# Building a Nanobody Around the End of a Chain

The most distinctive feature of this binding site is a phenylalanine at the very end of the target chain shown. It is a large, exposed aromatic side chain, and a proline and a serine come just before it. The target is a bacterial plasmid stabilization protein, and the binder is a nanobody, a single antibody domain that makes contact mainly through three loops, CDR1 to CDR3. Every structure and outcome described here was computed by a model; none was measured in a laboratory.

Target, plasmid stabilization protein: MILKNVGSVPQTPIYLPEARNAVKKLPPAIKPSVKHGIERFINHPFDGKELVDELSSFRSIAIGKYRIIYMIIEKQRLIEIYFIGHRRDVYMSFKELLEKINKSPF

Starting nanobody: QVKLEESGGGLVQAGGSLRLSCAASERLTALARMAWFRQAPGAEREFVAVILLLGGKTYYADSVKGRFTISRDNAKVTVYLQMNNLKREDTAVYFCAVREGTITGGGVESFDYWGQGTQVTVSS

Co-folded model of the target and the binder:
Amino acid sequence: MILKNVGSVPQTPIYLPEARNAVKKLPPAIKPSVKHGIERFINHPFDGKELVDELSSFRSIAIGKYRIIYMIIEKQRLIEIYFIGHRRDVYMSFKELLEKINKSPF
Amino acid sequence: QVKLEESGGGLVQAGGSLRLSCAASERLTALARMAWFRQAPGAEREFVAVILLLGGKTYYADSVKGRFTISRDNAKVTVYLQMNNLKREDTAVYFCAVREGTITGGGVESFDYWGQGTQVTVSS
Repeated sequence: MILKNVGSVPQTPIYLPEARNAVKKLPPAIKPSVKHGIERFINHPFDGKELVDELSSFRSIAIGKYRIIYMIIEKQRLIEIYFIGHRRDVYMSFKELLEKINKSPF
Repeated sequence: QVKLEESGGGLVQAGGSLRLSCAASERLTALARMAWFRQAPGAEREFVAVILLLGGKTYYADSVKGRFTISRDNAKVTVYLQMNNLKREDTAVYFCAVREGTITGGGVESFDYWGQGTQVTVSS
């Protein structure tokens, strides 16, 4: 209910495997700016846009043409980065990932 | 490392009920799933039920559908298995397991963390 201001304390985000892999595959010309953008947003994690519908548990932040999909874990003061991709297809690709995860018991 | 602790096992008469609990030592990511498996003496470990933490979707082995219900608490660190109308063939050690990975596939071998198990014995 009551939101706490936790954005003033820097913290290292946790990258899920798909997000970590996406960072590795970023074009070399873009990779430094995306990494710097992530370092800056972790100080202000509530500035990201809250997503809707099946993505309503997540937020996104824009860094140029790229989008970072993440979740804030307030109790533990953690940021979990779930997906990174070009704005053109990031949300569709993440929805497809969630659908695959939900299709089977494993 | 995530540690899992099962409780609630015991001896019960056929037709009876038990509720198992599994507590995780720390928060799991939204893409994790928690499951129950069981192993009868001399048998291979078999899948019982699983709950996907994001969205709460559940799956059951055919042998327990309609009798067992998997659920979780609001904090998402404890999972329950409500077992109704128990039968002698339900006698087994029940294990809690967690798959923390975000990559799909892999079957039962993809579960990363396992509890030590709790015995369920169904008598006549």

Residues are numbered sequentially along each chain shown, not by an antibody scheme.

The terminal phenylalanine is F106 of the target. In the starting model, the nanobody's F47, V108 and F111 packed against it, while R33 and R99 hydrogen-bonded to its backbone. R33 also reached the backbones of target residues I101, S104 and P105. Away from this tail, the target offered a greasy patch (L16, F58, M71, I73, L97, L98, I101) edged by two acidic residues, E18 and E80. The nanobody's R27 formed a salt bridge with E80, and its L31 and L54 sat on the greasy surface.

Each mutant below is compared with the reference, meaning the best design so far. The starting nanobody was the first reference.

## 1. A to F at position 30

The A30F mutant underperformed the reference in silico, so the reference stayed as it was. Position 30 is in CDR1, where the small alanine packed on the target's M71 and Y82 and its backbone hydrogen-bonded to Y82. With phenylalanine there, the model could not place the side chain confidently, so its new contacts can't be read. One plausible inference is that the much larger ring was hard to fit in a space that alanine had filled closely.

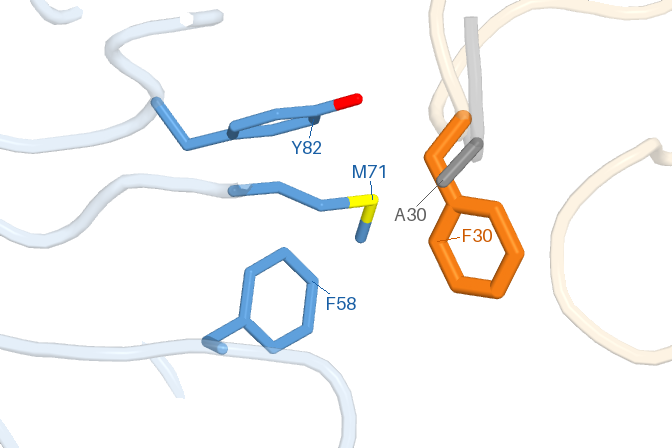
A30F in close-up, with the old side chain in gray, the new one in orange and target residues F58, M71 and Y82 in blue. The close-ups each come from a single predicted structure, whose polar contacts are dashed; a bond that most other predictions lack is treated as absent in the text.

## 2. A to T at position 30, L to F at position 54

With both replacements in place, predicted binding was reduced, and the reference was kept. A30 had the tight contacts with Y82 and M71 described above. L54, in CDR2, packed on F58 and L98 of the target, a greasy side chain on a greasy surface. Neither new residue was placed with confidence. Threonine is larger and more polar than alanine, while phenylalanine keeps the greasy character of leucine but adds bulk. The pair was tested together, so the loss can't be assigned to either one.

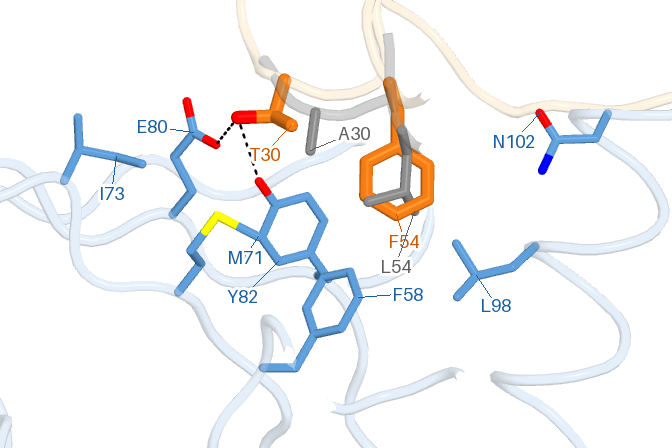
A30T and L54F in close-up, with target residues F58, M71, I73, E80, Y82, L98 and N102.

## 3. Y to Q at position 59, G to Q at position 107

This double mutant was far inferior by the score, and the reference did not change. Y59, in CDR2, packed on the target's S104 and P105, and its side chain hydrogen-bonded to the backbones of N102, K103 and S104. G107, in CDR3, only grazed F106. The model gave no reliable position for either glutamine. Glutamine can still hydrogen-bond but has no aromatic ring, and losing that flat surface beside P105 may have contributed. The change at G107 clouds the comparison.

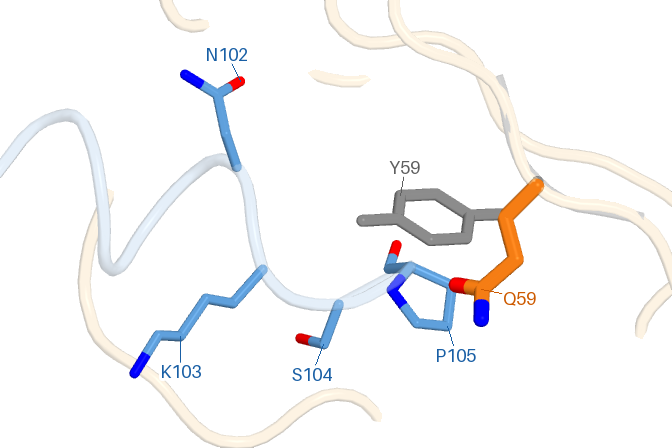
Y59Q laid onto the earlier design's pose, with target residues N102, K103, S104 and P105.

## 4. R to V at position 27, L to V at position 31

Predicted binding was greatly reduced by this pair of CDR1 replacements, which left the reference in place. R27 had packed on the target's I73 and Q76 while its positive charge paired with E80. L31 had packed on L16, Y82 and I101. Neither valine was modelled with confidence. Valine has no charge to pair with E80, which probably hurt, but the shorter side chain at position 31 could also have mattered, and this mutant can't separate the two.

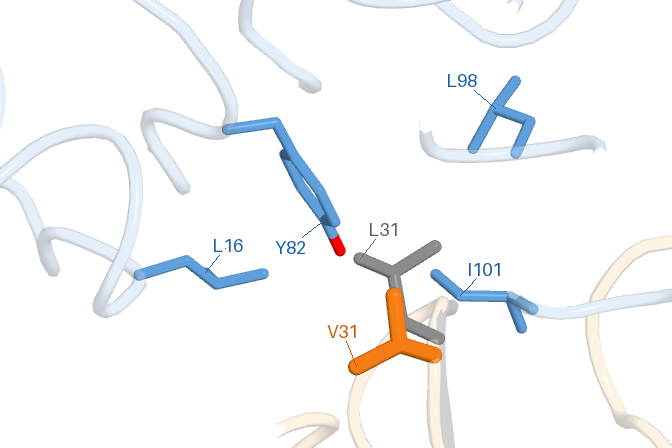
L31V laid onto the earlier design's pose, with target residues L16, Y82, L98 and I101.

## 5. R to Y at position 33, Y to N at position 59

In silico, the mutant underperformed by a wide margin, and the reference was retained. Both positions served the target's tail. R33, in CDR1, hydrogen-bonded through its side chain to the backbones of I101, S104, P105 and F106, and also packed on P105 and F106. Y59 held the neighboring stretch from N102 to P105. The replacements had no dependable placement. Tyrosine lacks arginine's charge and its several hydrogen-bonding groups, so it was probably a poor substitute for so many contacts, though the asparagine at position 59 shares the uncertainty.

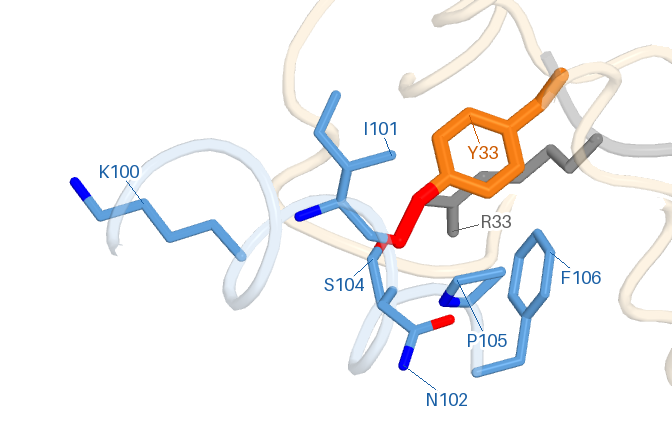
R33Y in close-up, with target residues K100, I101, N102, S104, P105 and F106.

## 6. L to F at position 31

For L31F, predicted binding was essentially unchanged, and the reference was not replaced. The new phenylalanine was placed clearly. It kept leucine's contacts with L16, Y82 and I101 and added F94, L97 and L98, all on the target. Elsewhere, the backbone of the nanobody's G105 gained a hydrogen bond with the backbone of F106. A larger greasy side chain evidently suited this greasy patch in the model, yet the extra contacts brought no gain in rank, and the contacts alone don't say why.

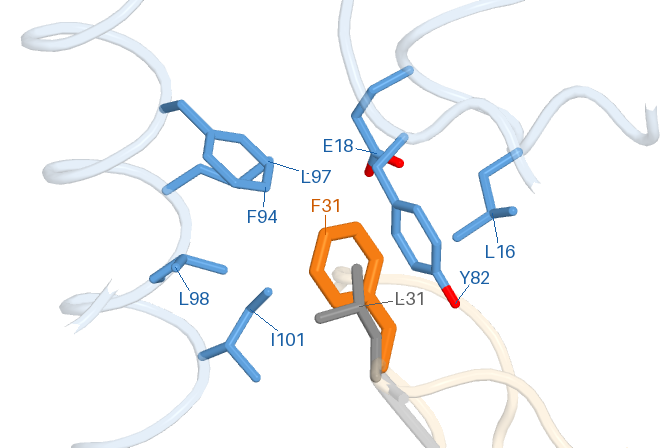
L31F in close-up, with target residues L16, E18, Y82, F94, L97, L98 and I101.

## 7. R to M at position 27

Methionine at position 27 was inferior to arginine by the score, so the reference carried on. This was a single replacement, which makes it easier to read. The arginine had packed on I73 and Q76 of the target and formed a salt bridge with E80. Methionine is also long and flexible, and could in principle lie against I73, but it is uncharged. Its pose was uncertain, so the likeliest inference is that the lost charge pairing with E80 was costly.

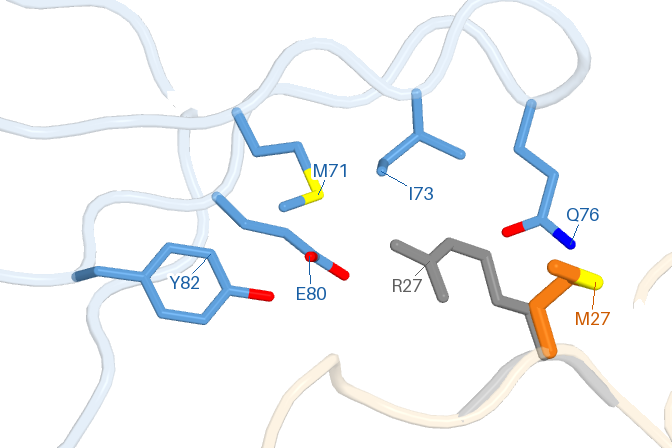
R27M laid onto the earlier design's pose, with target residues M71, I73, Q76, E80 and Y82.

## 8. G to I at position 105

Replacing this CDR3 glycine left the predicted ranking about level, and the reference remained. G105 had made only a faint contact with the target's F106, and I105 instead made a similarly faint one with K100. Nearby, the nanobody's I103 began to pack on L97, while T102 lost its hydrogen bond to E18. One contact gained and one lost would be consistent with a flat result, although such a tally is only a rough guide.

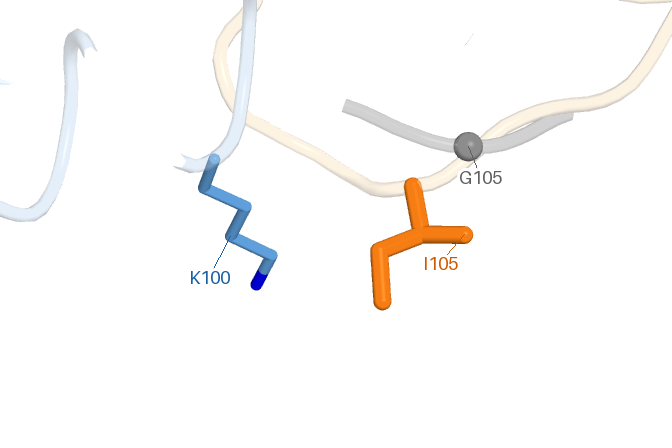
G105I in close-up, with target residue K100.

## 9. L to F at position 31, R to Y at position 33

Together, these two CDR1 replacements made the mutant far inferior by the score, and the reference held. The starting L31 sat on the target's L16, Y82 and I101, and R33 gripped the backbone of the tail. Neither aromatic replacement was confidently placed here. L31F had already been tried alone on this same reference with no real change, so most of the loss probably came from R33Y, unless the two interfered with each other. The inference is again that tyrosine could not replace arginine's charged, multiply bonded contact with the tail.

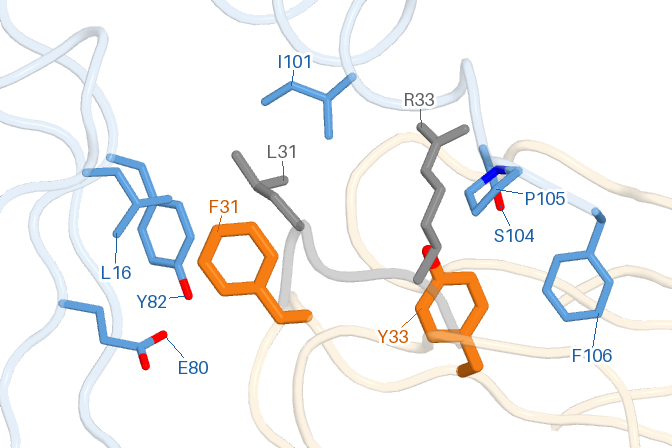
L31F and R33Y in close-up, with target residues L16, E80, Y82, I101, S104, P105 and F106.

## 10. T to N at position 29

The T29N mutant outperformed the reference in silico and became the new reference. Threonine at this CDR1 position had packed on the target's E80, whereas asparagine packed on L16. The neighboring R27 gave up its contact with Q76. Asparagine is polar and L16 is greasy, so this is not an obvious chemical match, and the contacts don't explain the improvement.

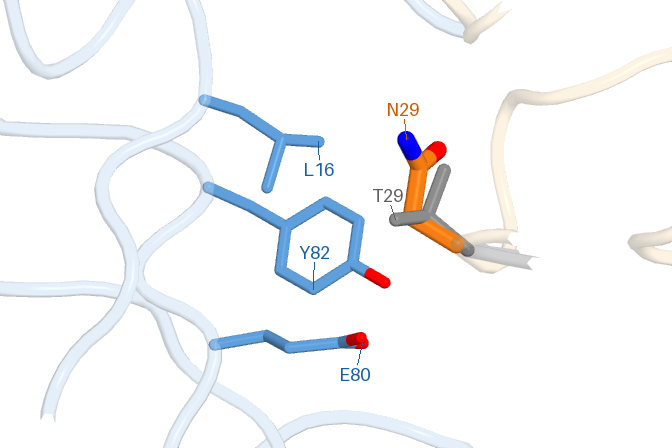
T29N in close-up, with target residues L16, E80 and Y82.

## 11. L to R at position 52, L to I at position 54

Against the N29 reference, this CDR2 double mutant ranked far lower, and it was not carried forward. L52 had packed on the target's N102. R52 kept that contact, added a hydrogen bond to N102 and also packed on I101. I54 held on to F58 but lost L98. Other nanobody residues shifted too: N29 gained Y82, R33 gained I101 but lost its packing on P105, and T102 gained E18. The new contacts did not rescue the design. Weaker greasy packing at position 54 may have played a part, but the two replacements were never separated.

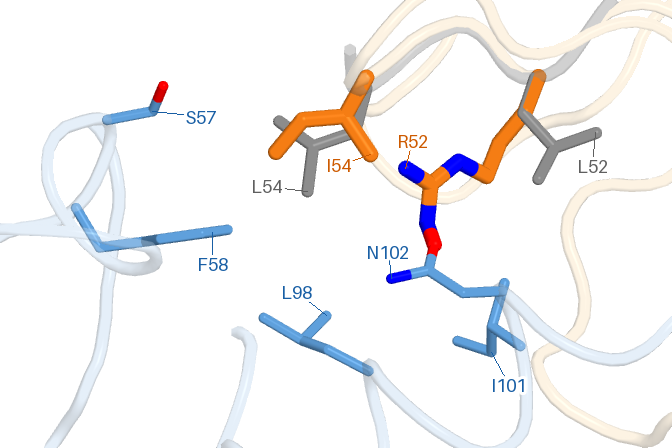
L52R and L54I in close-up, with target residues S57, F58, L98, I101 and N102.

## 12. G to D at position 101

Predicted binding was improved by aspartate at this CDR3 position, and the mutant became the reference. The glycine had made no steady contact with the target, and D101 made only a glancing one with P17. The neighboring T102 now packed on I101. These are small changes, too small to account for the improvement on their own. A negative charge was tolerated here in the model, but no partner for it was seen.

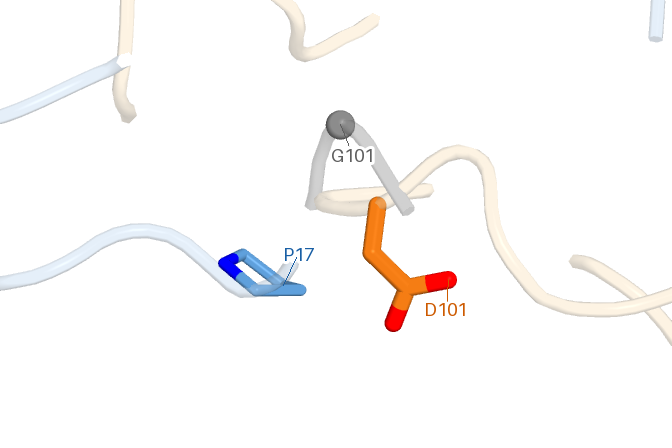
G101D in close-up, with target residue P17.

## 13. L to W at position 31

Tryptophan at position 31 gave no clear change in predicted binding, so the D101 design stayed as the reference. The new side chain kept L16, Y82 and I101, reached the target's F94, L97 and L98, and hydrogen-bonded to E18. G105 of the nanobody gained a backbone-to-backbone hydrogen bond with F106. At the same time, R33 lost both its packing on P105 and its hydrogen bond to that residue's backbone. The weaker hold on the tail may have offset what the large aromatic ring gained.

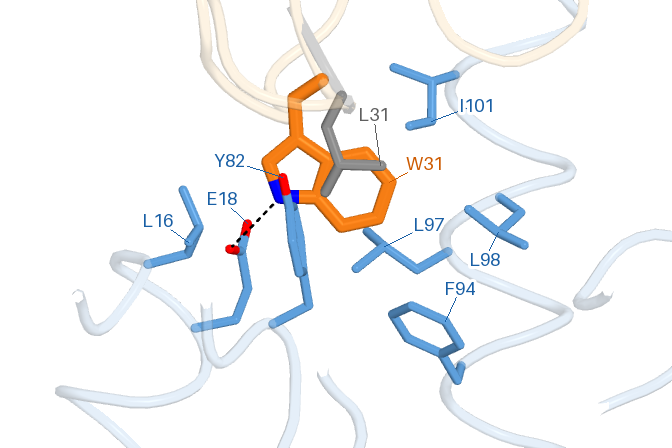
L31W in close-up, with target residues L16, E18, Y82, F94, L97, L98 and I101.

## 14. Y to F at position 59, I to T at position 103

This double mutant was superior by the score and replaced the reference. In CDR2, Y59 had hydrogen-bonded to the backbone of N102 and packed on S104 and P105. F59 has no hydroxyl and lost that hydrogen bond, but it kept both packing contacts and added K103. In CDR3, I103 had packed on the target's P17, and T103 packed on P17 and E18. Elsewhere, L31 lost L16 and L52 lost I101. Threonine's polarity may suit a position beside E18 better than isoleucine did, but the two replacements came together and neither can be given the credit.

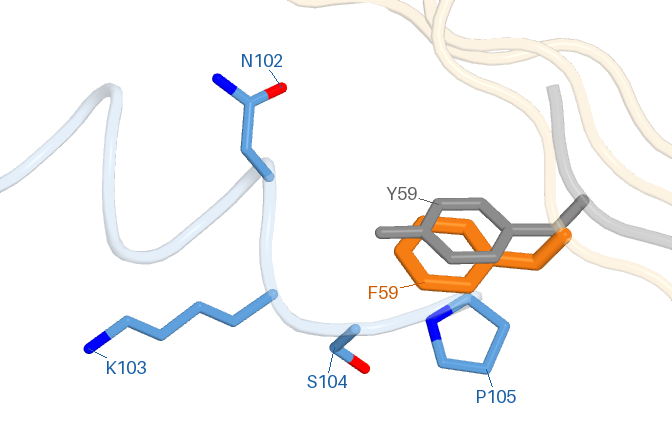
Y59F in close-up, with target residues N102, K103, S104 and P105.

## 15. T to R at position 102

Arginine at position 102 underperformed the threonine it replaced, and the reference was unchanged. T102, in CDR3, had packed on the target's I101. R102 kept that contact and also packed on E18, while L52 regained I101. On paper, a positive charge near an acidic residue looks attractive, but the model showed packing there and no salt bridge. The contacts, which if anything increased, don't explain the drop.

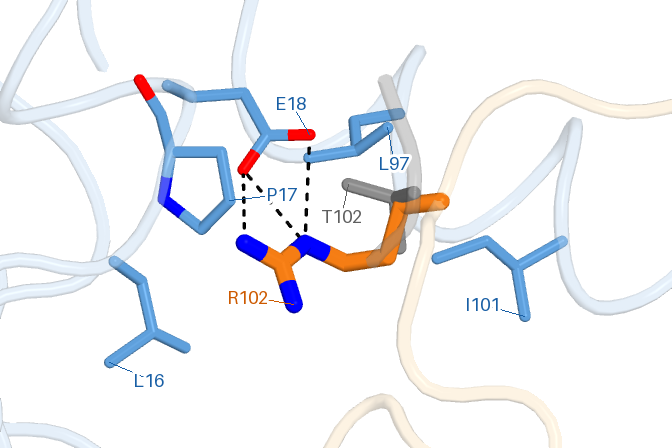
T102R in close-up, with target residues L16, P17, E18, L97 and I101.

## 16. A to L at position 30, R to K at position 33

Predicted binding fell sharply with this CDR1 pair, and the reference stood. L30 kept the backbone hydrogen bond to Y82 and the packing on it, and added M71. K33 still hydrogen-bonded to the backbones of I101, S104 and F106 but lost P105, along with its packing on P105 and F106. R99 also lost its hydrogen bond and packing at F106, and D101 lost P17. L31 regained L16, and T104 picked up K100. Lysine keeps the positive charge but has fewer hydrogen-bonding groups than arginine, which may explain the looser hold on the tail. The leucine at position 30 could have contributed as well.

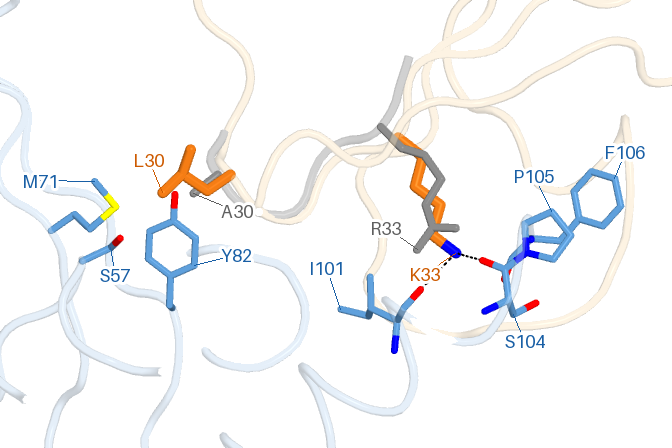
R33K and A30L in close-up, with target residues S57, M71, Y82, I101, S104, P105 and F106.

## The final design

The best design was the mutant from trial 14, which carried T29N, G101D, Y59F and I103T. It was predicted to be far superior to the starting nanobody, with a confidently modelled interface.

Final nanobody: QVKLEESGGGLVQAGGSLRLSCAASERLNALARMAWFRQAPGAEREFVAVILLLGGKTFYADSVKGRFTISRDNAKVTVYLQMNNLKREDTAVYFCAVREDTTTGGGVESFDYWGQGTQVTVSS

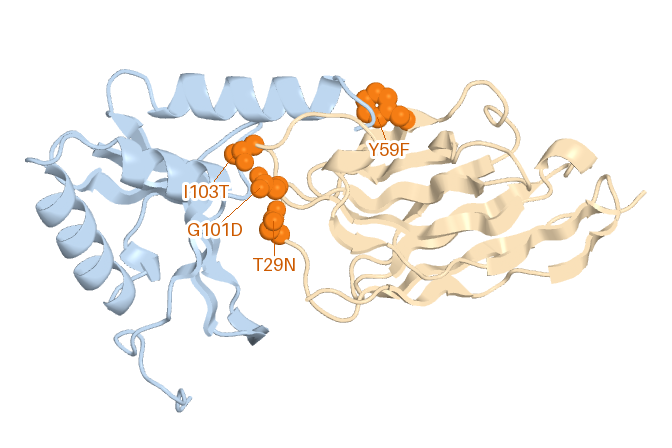
The whole final complex, with the target in pale blue, the binder in pale orange and the side chains that differ from the start as orange spheres.

## What this target wants from a binder

The predictions favor a firm hold on the target's tail, S104 to F106. Arginine at position 33 looked central: both mutants with tyrosine and the one with lysine fell far behind, though each carried a second replacement. R99 adds a hydrogen bond to the backbone of F106, and F37, F47 and F111 supply greasy packing around it; none of these four was varied. Position 59 appears to want an aromatic side chain. Phenylalanine sat in an improved design, while glutamine and asparagine sat in much poorer ones, always alongside another change.

At E80, the predictions favor a positive charge, since replacing R27 with methionine alone cost rank. Position 30 seems best kept small: phenylalanine alone did worse, and threonine and leucine appeared only in weaker pairs. Position 31 accepts leucine, phenylalanine or tryptophan about equally, so extra greasy contact there is no guarantee of a better design. Leucines at 52 and 54 are the safer choice, though neither position was tested alone.

Some preferences are clear without being explained. Asparagine at 29 and aspartate at 101 each improved the ranking alone, and threonine at 102 was preferred to arginine. Threonine at 103 came with a gain shared with F59. The main things to avoid are giving up R33 or the charge at position 27, crowding position 30, and assuming that more contacts must mean stronger predicted binding.